# Side-chain swaps in a minibinder against Arcpr_1116

The starting design is a 92-residue helical minibinder modelled against the UPF0292 protein Arcpr_1116, from Archaeoglobales. All structures and binding effects described here come from computation, and none has been measured at the bench.

Target sequence: MINYGDFIKALEELIERARDGAVVLVEGRRDVKALRELGVEGKILPISNIPRAKLIELVEGDVIILTDWDEKGERLKREIFEKLLSNGVVADVSIRRKIFSAVNVTEVEDLAKLVFKLHTHPRPL

Starting design: MKTPLQRAREVAKKLGLDENDPFGFNIIFLLNAGFQLGDKLAEEFVKLYKRYVEEGKDEELFEKLNKIADLVMKIFKTGDKSLIKEIEKVAQ

The binder's helix 1 lies along the target's N-terminal helix, with L5 against target L11, E12 and I15, and Q6 and R9 facing target E16 and E12. From helix 2, binder F25 and F29 cover a hydrophobic patch around target I8 and V115, while N26 hydrogen-bonds to the backbone of target K117. Helix 4 runs past F116, L118 and H121 in the target's C-terminal loop and reaches target E37 through binder F76.

Swaps always refer to the binder. Each mutant is built on the running best, initially the starting design, and its swaps are kept only if it does better.

## K2F/F29N/V72A

K2F/F29N/V72A underperforms badly in silico. No reliable pose emerges, so only the old contacts can guide us. Binder K2 hardly reaches the target, V72 rests on target F116, and F29 covers target I8, L11 and V115. A polar asparagine on that greasy patch is the likeliest liability.

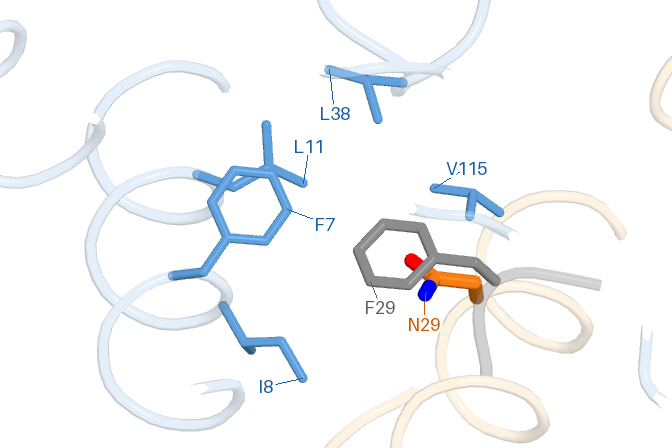
Binder swap F29N near target I8, L11 and V115, with the old side chain gray, the new one orange and target residues blue. Only one of the repeated predictions is pictured each time, with dashes for its possible hydrogen bonds; some don't hold up in repeat predictions, and the text doesn't count them.

## L5R/D21K

L5R/D21K is expected to be a much weaker binder, and cannot be placed on the target with confidence. Binder D21 has no consistent contact to lose, whereas L5 nestles among target L11, E12 and I15. Despite the nearby glutamate, arginine probably suits this largely nonpolar seat poorly.

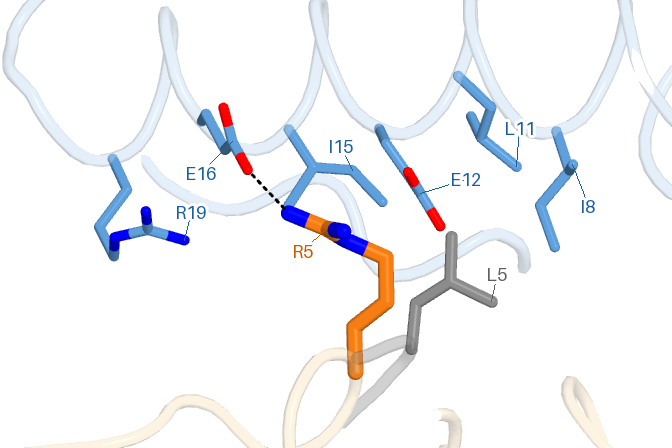
Binder swap L5R beside target L11, E12 and I15.

## F25L/K77N

The calculation strongly disfavors F25L/K77N. Leucine at binder position 25 still touches target Y4 and V115 but loses F7 and I8, suggesting that it is too small to span the patch. In helix 4, N77 also gives up the backbone hydrogen bond to target K33.

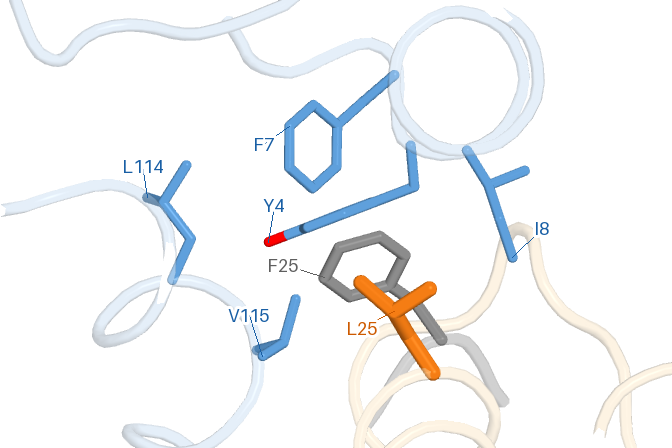
Binder swap F25L among target Y4, F7, I8 and V115.

## P22K/A33G/V72N

P22K/A33G/V72N performs about as well as the running best in silico, and is not kept. Binder K22 leans on target Y4 as the proline does, and position 33 stays clear of the target. N72 lets go of target F116 with no net penalty, so that valine contact looks dispensable.

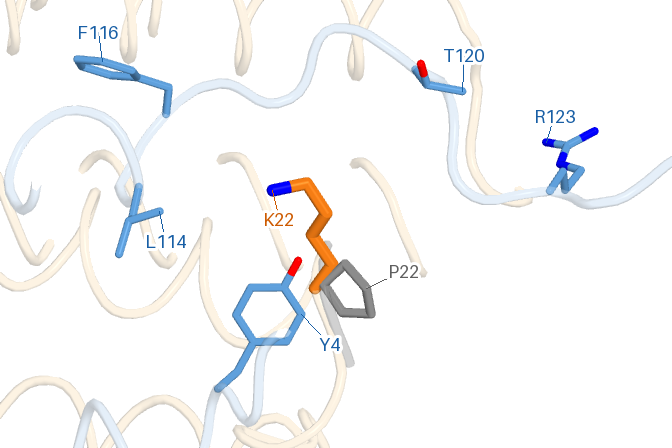
Binder swap P22K next to target Y4.

## T3D/N20M/Q36L

A far weaker binder is expected from T3D/N20M/Q36L. Binder D3 gains a salt bridge to target R19 but brings its negative charge close to target E12 and E16. M20 loses the hydrogen bond to the backbone of target G5, while L36 picks up target G39. Repulsion may contribute, though these swaps cannot be separated.

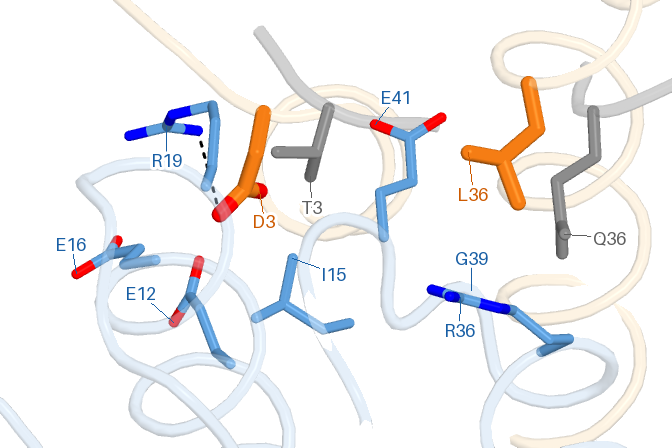
Binder swaps T3D and Q36L, with target E12, E16, R19 and G39.

## N26V/Y52L/N66F

N26V/Y52L/N66F underperforms the running best in silico. Valine at binder position 26 still meets target L118, but has no amide with which to hold the backbone of target K117, a plausible cost. Binder F66 loses the asparagine's contact with target L118, and position 52 remains outside the interface.

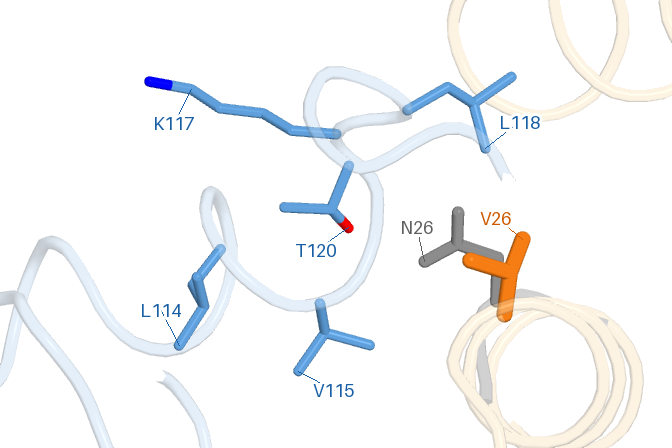
Binder swap N26V beside target K117 and L118.

## Q6H/F23V/N26V

Q6H/F23V/N26V is disfavored by the calculation. Binder H6 hydrogen-bonds to target E12 but no longer to E16, and position 23 only grazes the target's tail with either side chain. V26 again drops the bond to target K117, which strengthens the suspicion that this polar anchor matters.

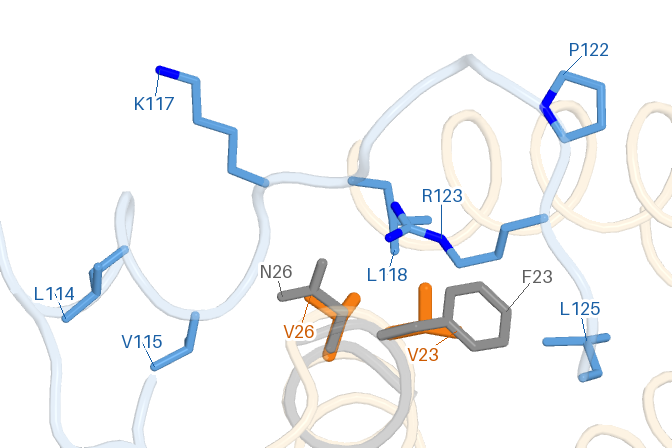
Binder swaps N26V and F23V, with target K117, L118, P122 and L125.

## A33S/F76L/K77I

We expect A33S/F76L/K77I to bind more weakly. Binder L76 only brushes target E37, where the phenylalanine lies against it, and I77 loses the backbone hydrogen bond to target K33. With binder S33 making no contact, a looser grip by helix 4 is the natural reading.

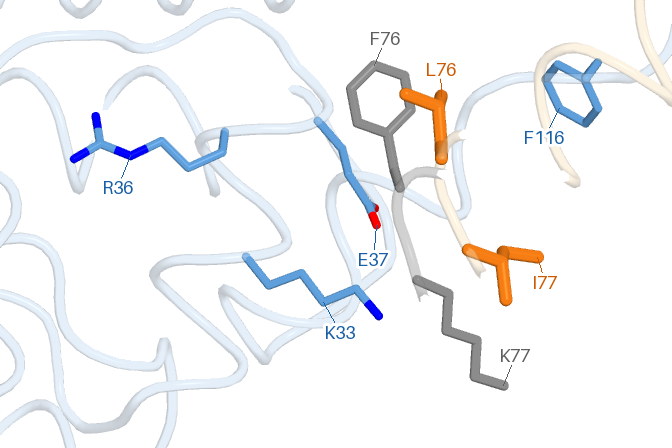
Binder swaps F76L and K77I near target K33 and E37.

## N20D/F62D/F76R

In silico, N20D/F62D/F76R underperforms. Binder D20 keeps the bond to target G5, D62 trades contact with target H121 for a salt bridge to R123, and R76 hydrogen-bonds to the backbone of target E37. The contacts look respectable, but charged groups are costly to strip of water and may not repay the loss of the aromatic rings.

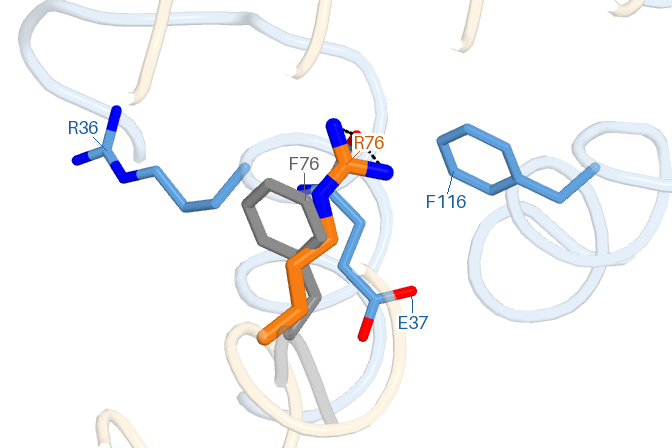
Binder swap F76R beside target R36, E37 and F116.

## R9K/N26Q/F76R

The calculation disfavors R9K/N26Q/F76R. Binder K9 preserves the salt bridge to target E12, Q26 preserves the bond to target K117, and R76 binds the backbone of target R36 and E37. These contacts do not explain the decline, although F76R is shared with the previous mutant.

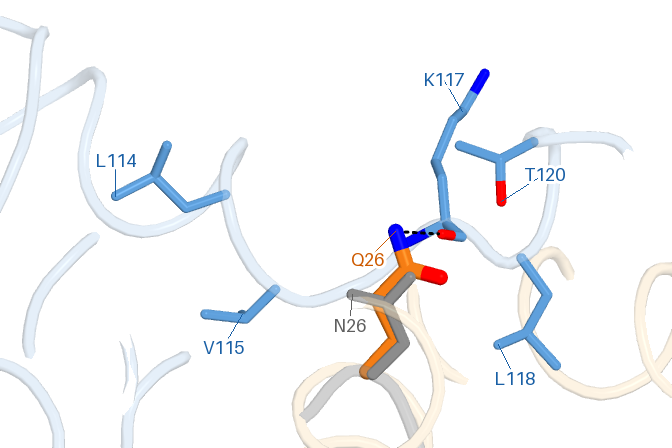
Binder swap N26Q near target K117 and L118.

## P22S/F29V/Y52W

P22S/F29V/Y52W underperforms by a wide margin in silico. Binder V29 retains target V115 but loses I8 and L11, and the neighboring F25 slips off V115. Binder S22 adds a hydrogen bond to target H121, and W52 touches no target residue. A short, branched valine may leave the central patch underfilled.

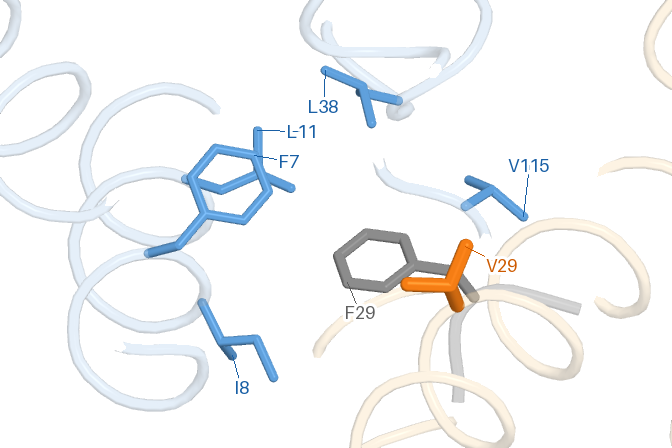
Binder swap F29V facing target I8, L11 and V115.

## M1E/K2Q/I28Y

M1E/K2Q/I28Y is heavily disfavored by the calculation, leaving no trustworthy pose to inspect. Before the swaps, binder M1 makes a backbone hydrogen bond with target R19, K2 skims that arginine, and I28 just reaches target I8. Tyrosine might crowd the interface, or the more acidic N-terminus might sit poorly near target E16.

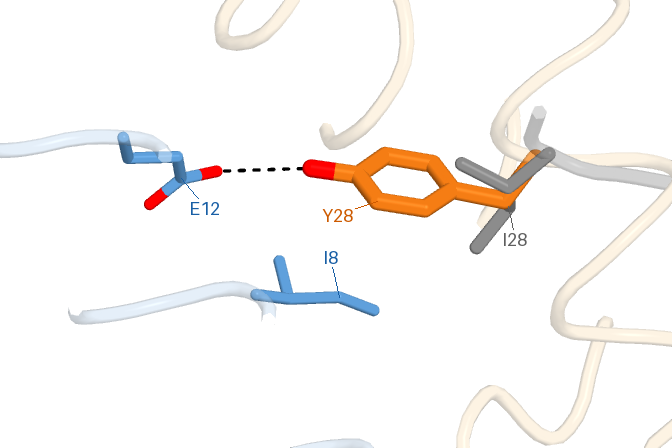
Binder swap I28Y near target I8 and E12.

## F23Y/F62Y/A69I

F23Y/F62Y/A69I outperforms the starting design in silico and becomes the running best. All the new side chains converge on target L118. Binder Y23 makes a proper contact where phenylalanine only grazes target P122, Y62 moves over from target H121, and I69 extends to target F116 as well. Enclosing the loop's hydrophobic residues probably helps, though no single swap can claim the gain.

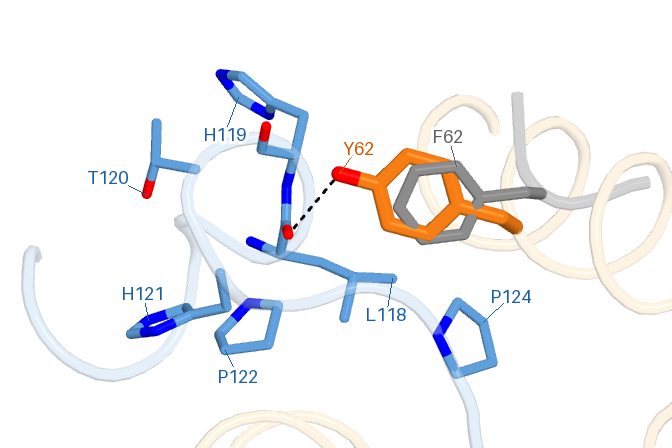
Binder swap F62Y alongside target L118, H119, H121 and P122.

## F25L/E59L/F76N

F25L/E59L/F76N is expected to bind far more weakly than the new running best, and yields no dependable pose. It removes the binder's F25 ring from the central patch, the F76 ring from target E37 and F116, and the E59 salt bridge to target R123. F25L again accompanies a large drop, though never on its own.

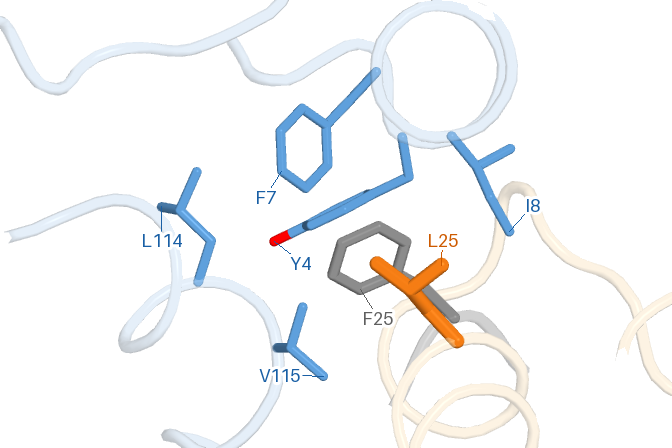
Binder swap F25L against target Y4, F7, I8 and V115.

## Q6D/E59K

The calculation finds little to choose between Q6D/E59K and the running best, which stays. Binder D6 exchanges hydrogen bonds to target E12 and E16 for a like-charge approach to E12, and K59 abandons target R123. The contacts suggest a penalty that does not appear, perhaps because these polar interactions are weak in water.

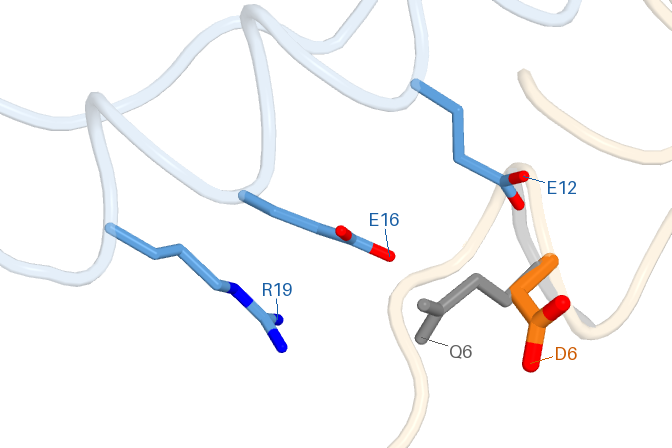
Binder swap Q6D near target E12 and E16.

## M1L/Q6G/Y23N

M1L/Q6G/Y23N is expected to be a weaker binder. Binder L1 keeps the backbone bond to target R19, but G6 has no side chain for the target's glutamates and N23 largely withdraws from target L118. Since aspartate is tolerated at position 6, the lost ring or glycine's poor helix propensity seems a likelier cause than the lost hydrogen bonds.

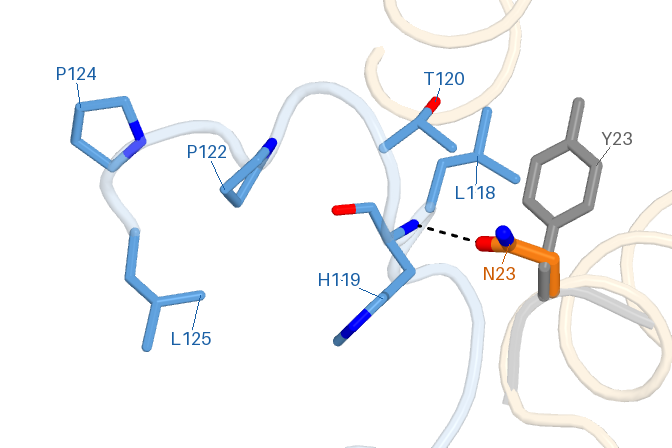
Binder swap Y23N beside target L118, H119 and T120.

## L5N/Q6M/E59Q

L5N/Q6M/E59Q underperforms severely in silico, and the pose shifts. Binder N5 hydrogen-bonds to the backbone of target E12 but leaves L11 and I15, M6 has no lasting contact, and Q59 trades target R123 for T120. Binder M1 and T3 also release target R19. Together with L5R, this suggests that the leucine holds helix 1 in register.

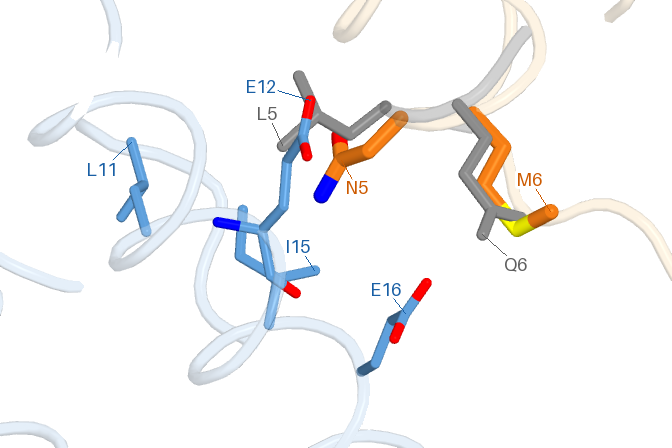
Binder swaps L5N and Q6M near target L11, E12, I15 and E16, with the old binder laid onto the new pose.

## Q6R/F29M

Q6R/F29M is favored by the calculation, and both swaps pass into the running best. Binder R6 turns the glutamine's hydrogen bonds into salt bridges with target E12 and E16, a good electrostatic match. M29 keeps only target V115 from the phenylalanine's broad footprint, while binder N26 gains a bond to the backbone of target F116. V29 has the same reduced footprint in a poor mutant, so contacts alone do not explain the difference. Methionine's length and flexibility may help, or R6 may carry the gain.

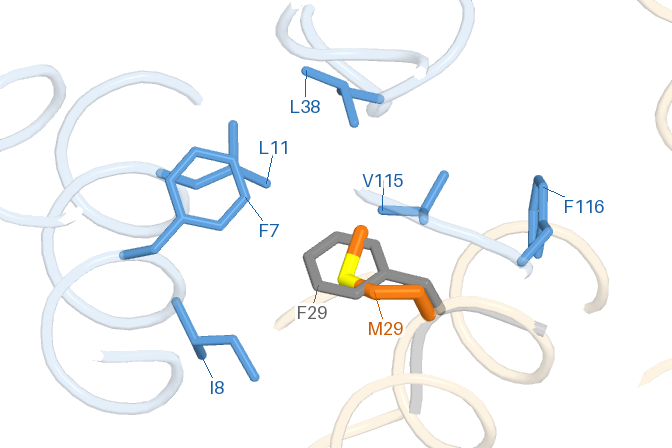
Binder swap F29M among target F7, I8, L11, V115 and F116.

## Y23F/I69A

Y23F/I69A roughly matches the running best in silico, and is not adopted. Binder F23 still rests on target L118, as does A69, although the alanine falls short of target F116. Reversing these earlier swaps at little cost points to F62Y as the useful member of that trio. This remains an inference, since the background has changed and Y62 itself loses target L118 here.

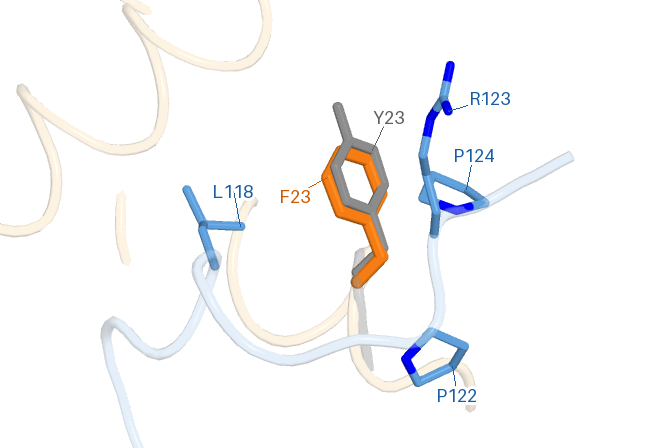
Binder swap Y23F near target L118, P122, R123 and P124.

## The final design

The best design overall carries Q6R/F23Y/F29M/F62Y/A69I and is expected to be a much stronger binder than the start.

Final design: MKTPLRRAREVAKKLGLDENDPYGFNIIMLLNAGFQLGDKLAEEFVKLYKRYVEEGKDEELYEKLNKIIDLVMKIFKTGDKSLIKEIEKVAQ

Its interface is modelled with confidence. Binder Y62 hydrogen-bonds to the backbone of target L118 and H119, something phenylalanine's side chain cannot do, and joins Y23, L65 and I69 around target L118.

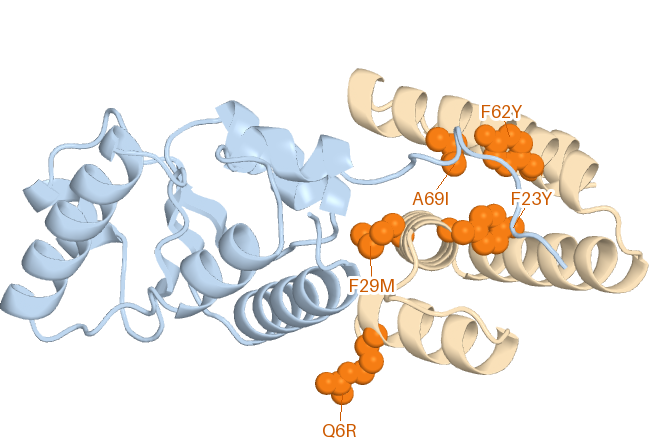
The whole final complex, with the target pale blue, the binder pale orange and side chains that differ from the start as orange spheres.

## What this target wants

Because every mutant combines swaps, single-position preferences are inferred. Along the target's N-terminal helix, the predictions favor hydrophobic anchors: binder L5 against target L11 and I15, and F25 across target Y4, F7, I8 and V115. Binder position 29 does well with a large nonpolar side chain, methionine or phenylalanine. Beside these anchors, the best design meets target E12 and E16 with arginines at binder positions 6 and 9, although position 6 also tolerates aspartate.

Along the target's C-terminal loop, the predictions favor hydrophobic cover for F116 and L118, combined with hydrogen bonds to the backbone. That means binder N26, Y62, an aromatic ring at 23 and F76, which also reaches target E37. Binder positions 22, 59, 69 and 72 appear more forgiving.

The calculations advise against polar or charged residues at binder position 5, asparagine or valine at 29, leucine at 25, and replacing N26 or F76. New salt bridges and hydrogen bonds appear in several disfavored mutants, so they are best sought with the hydrophobic anchors left intact.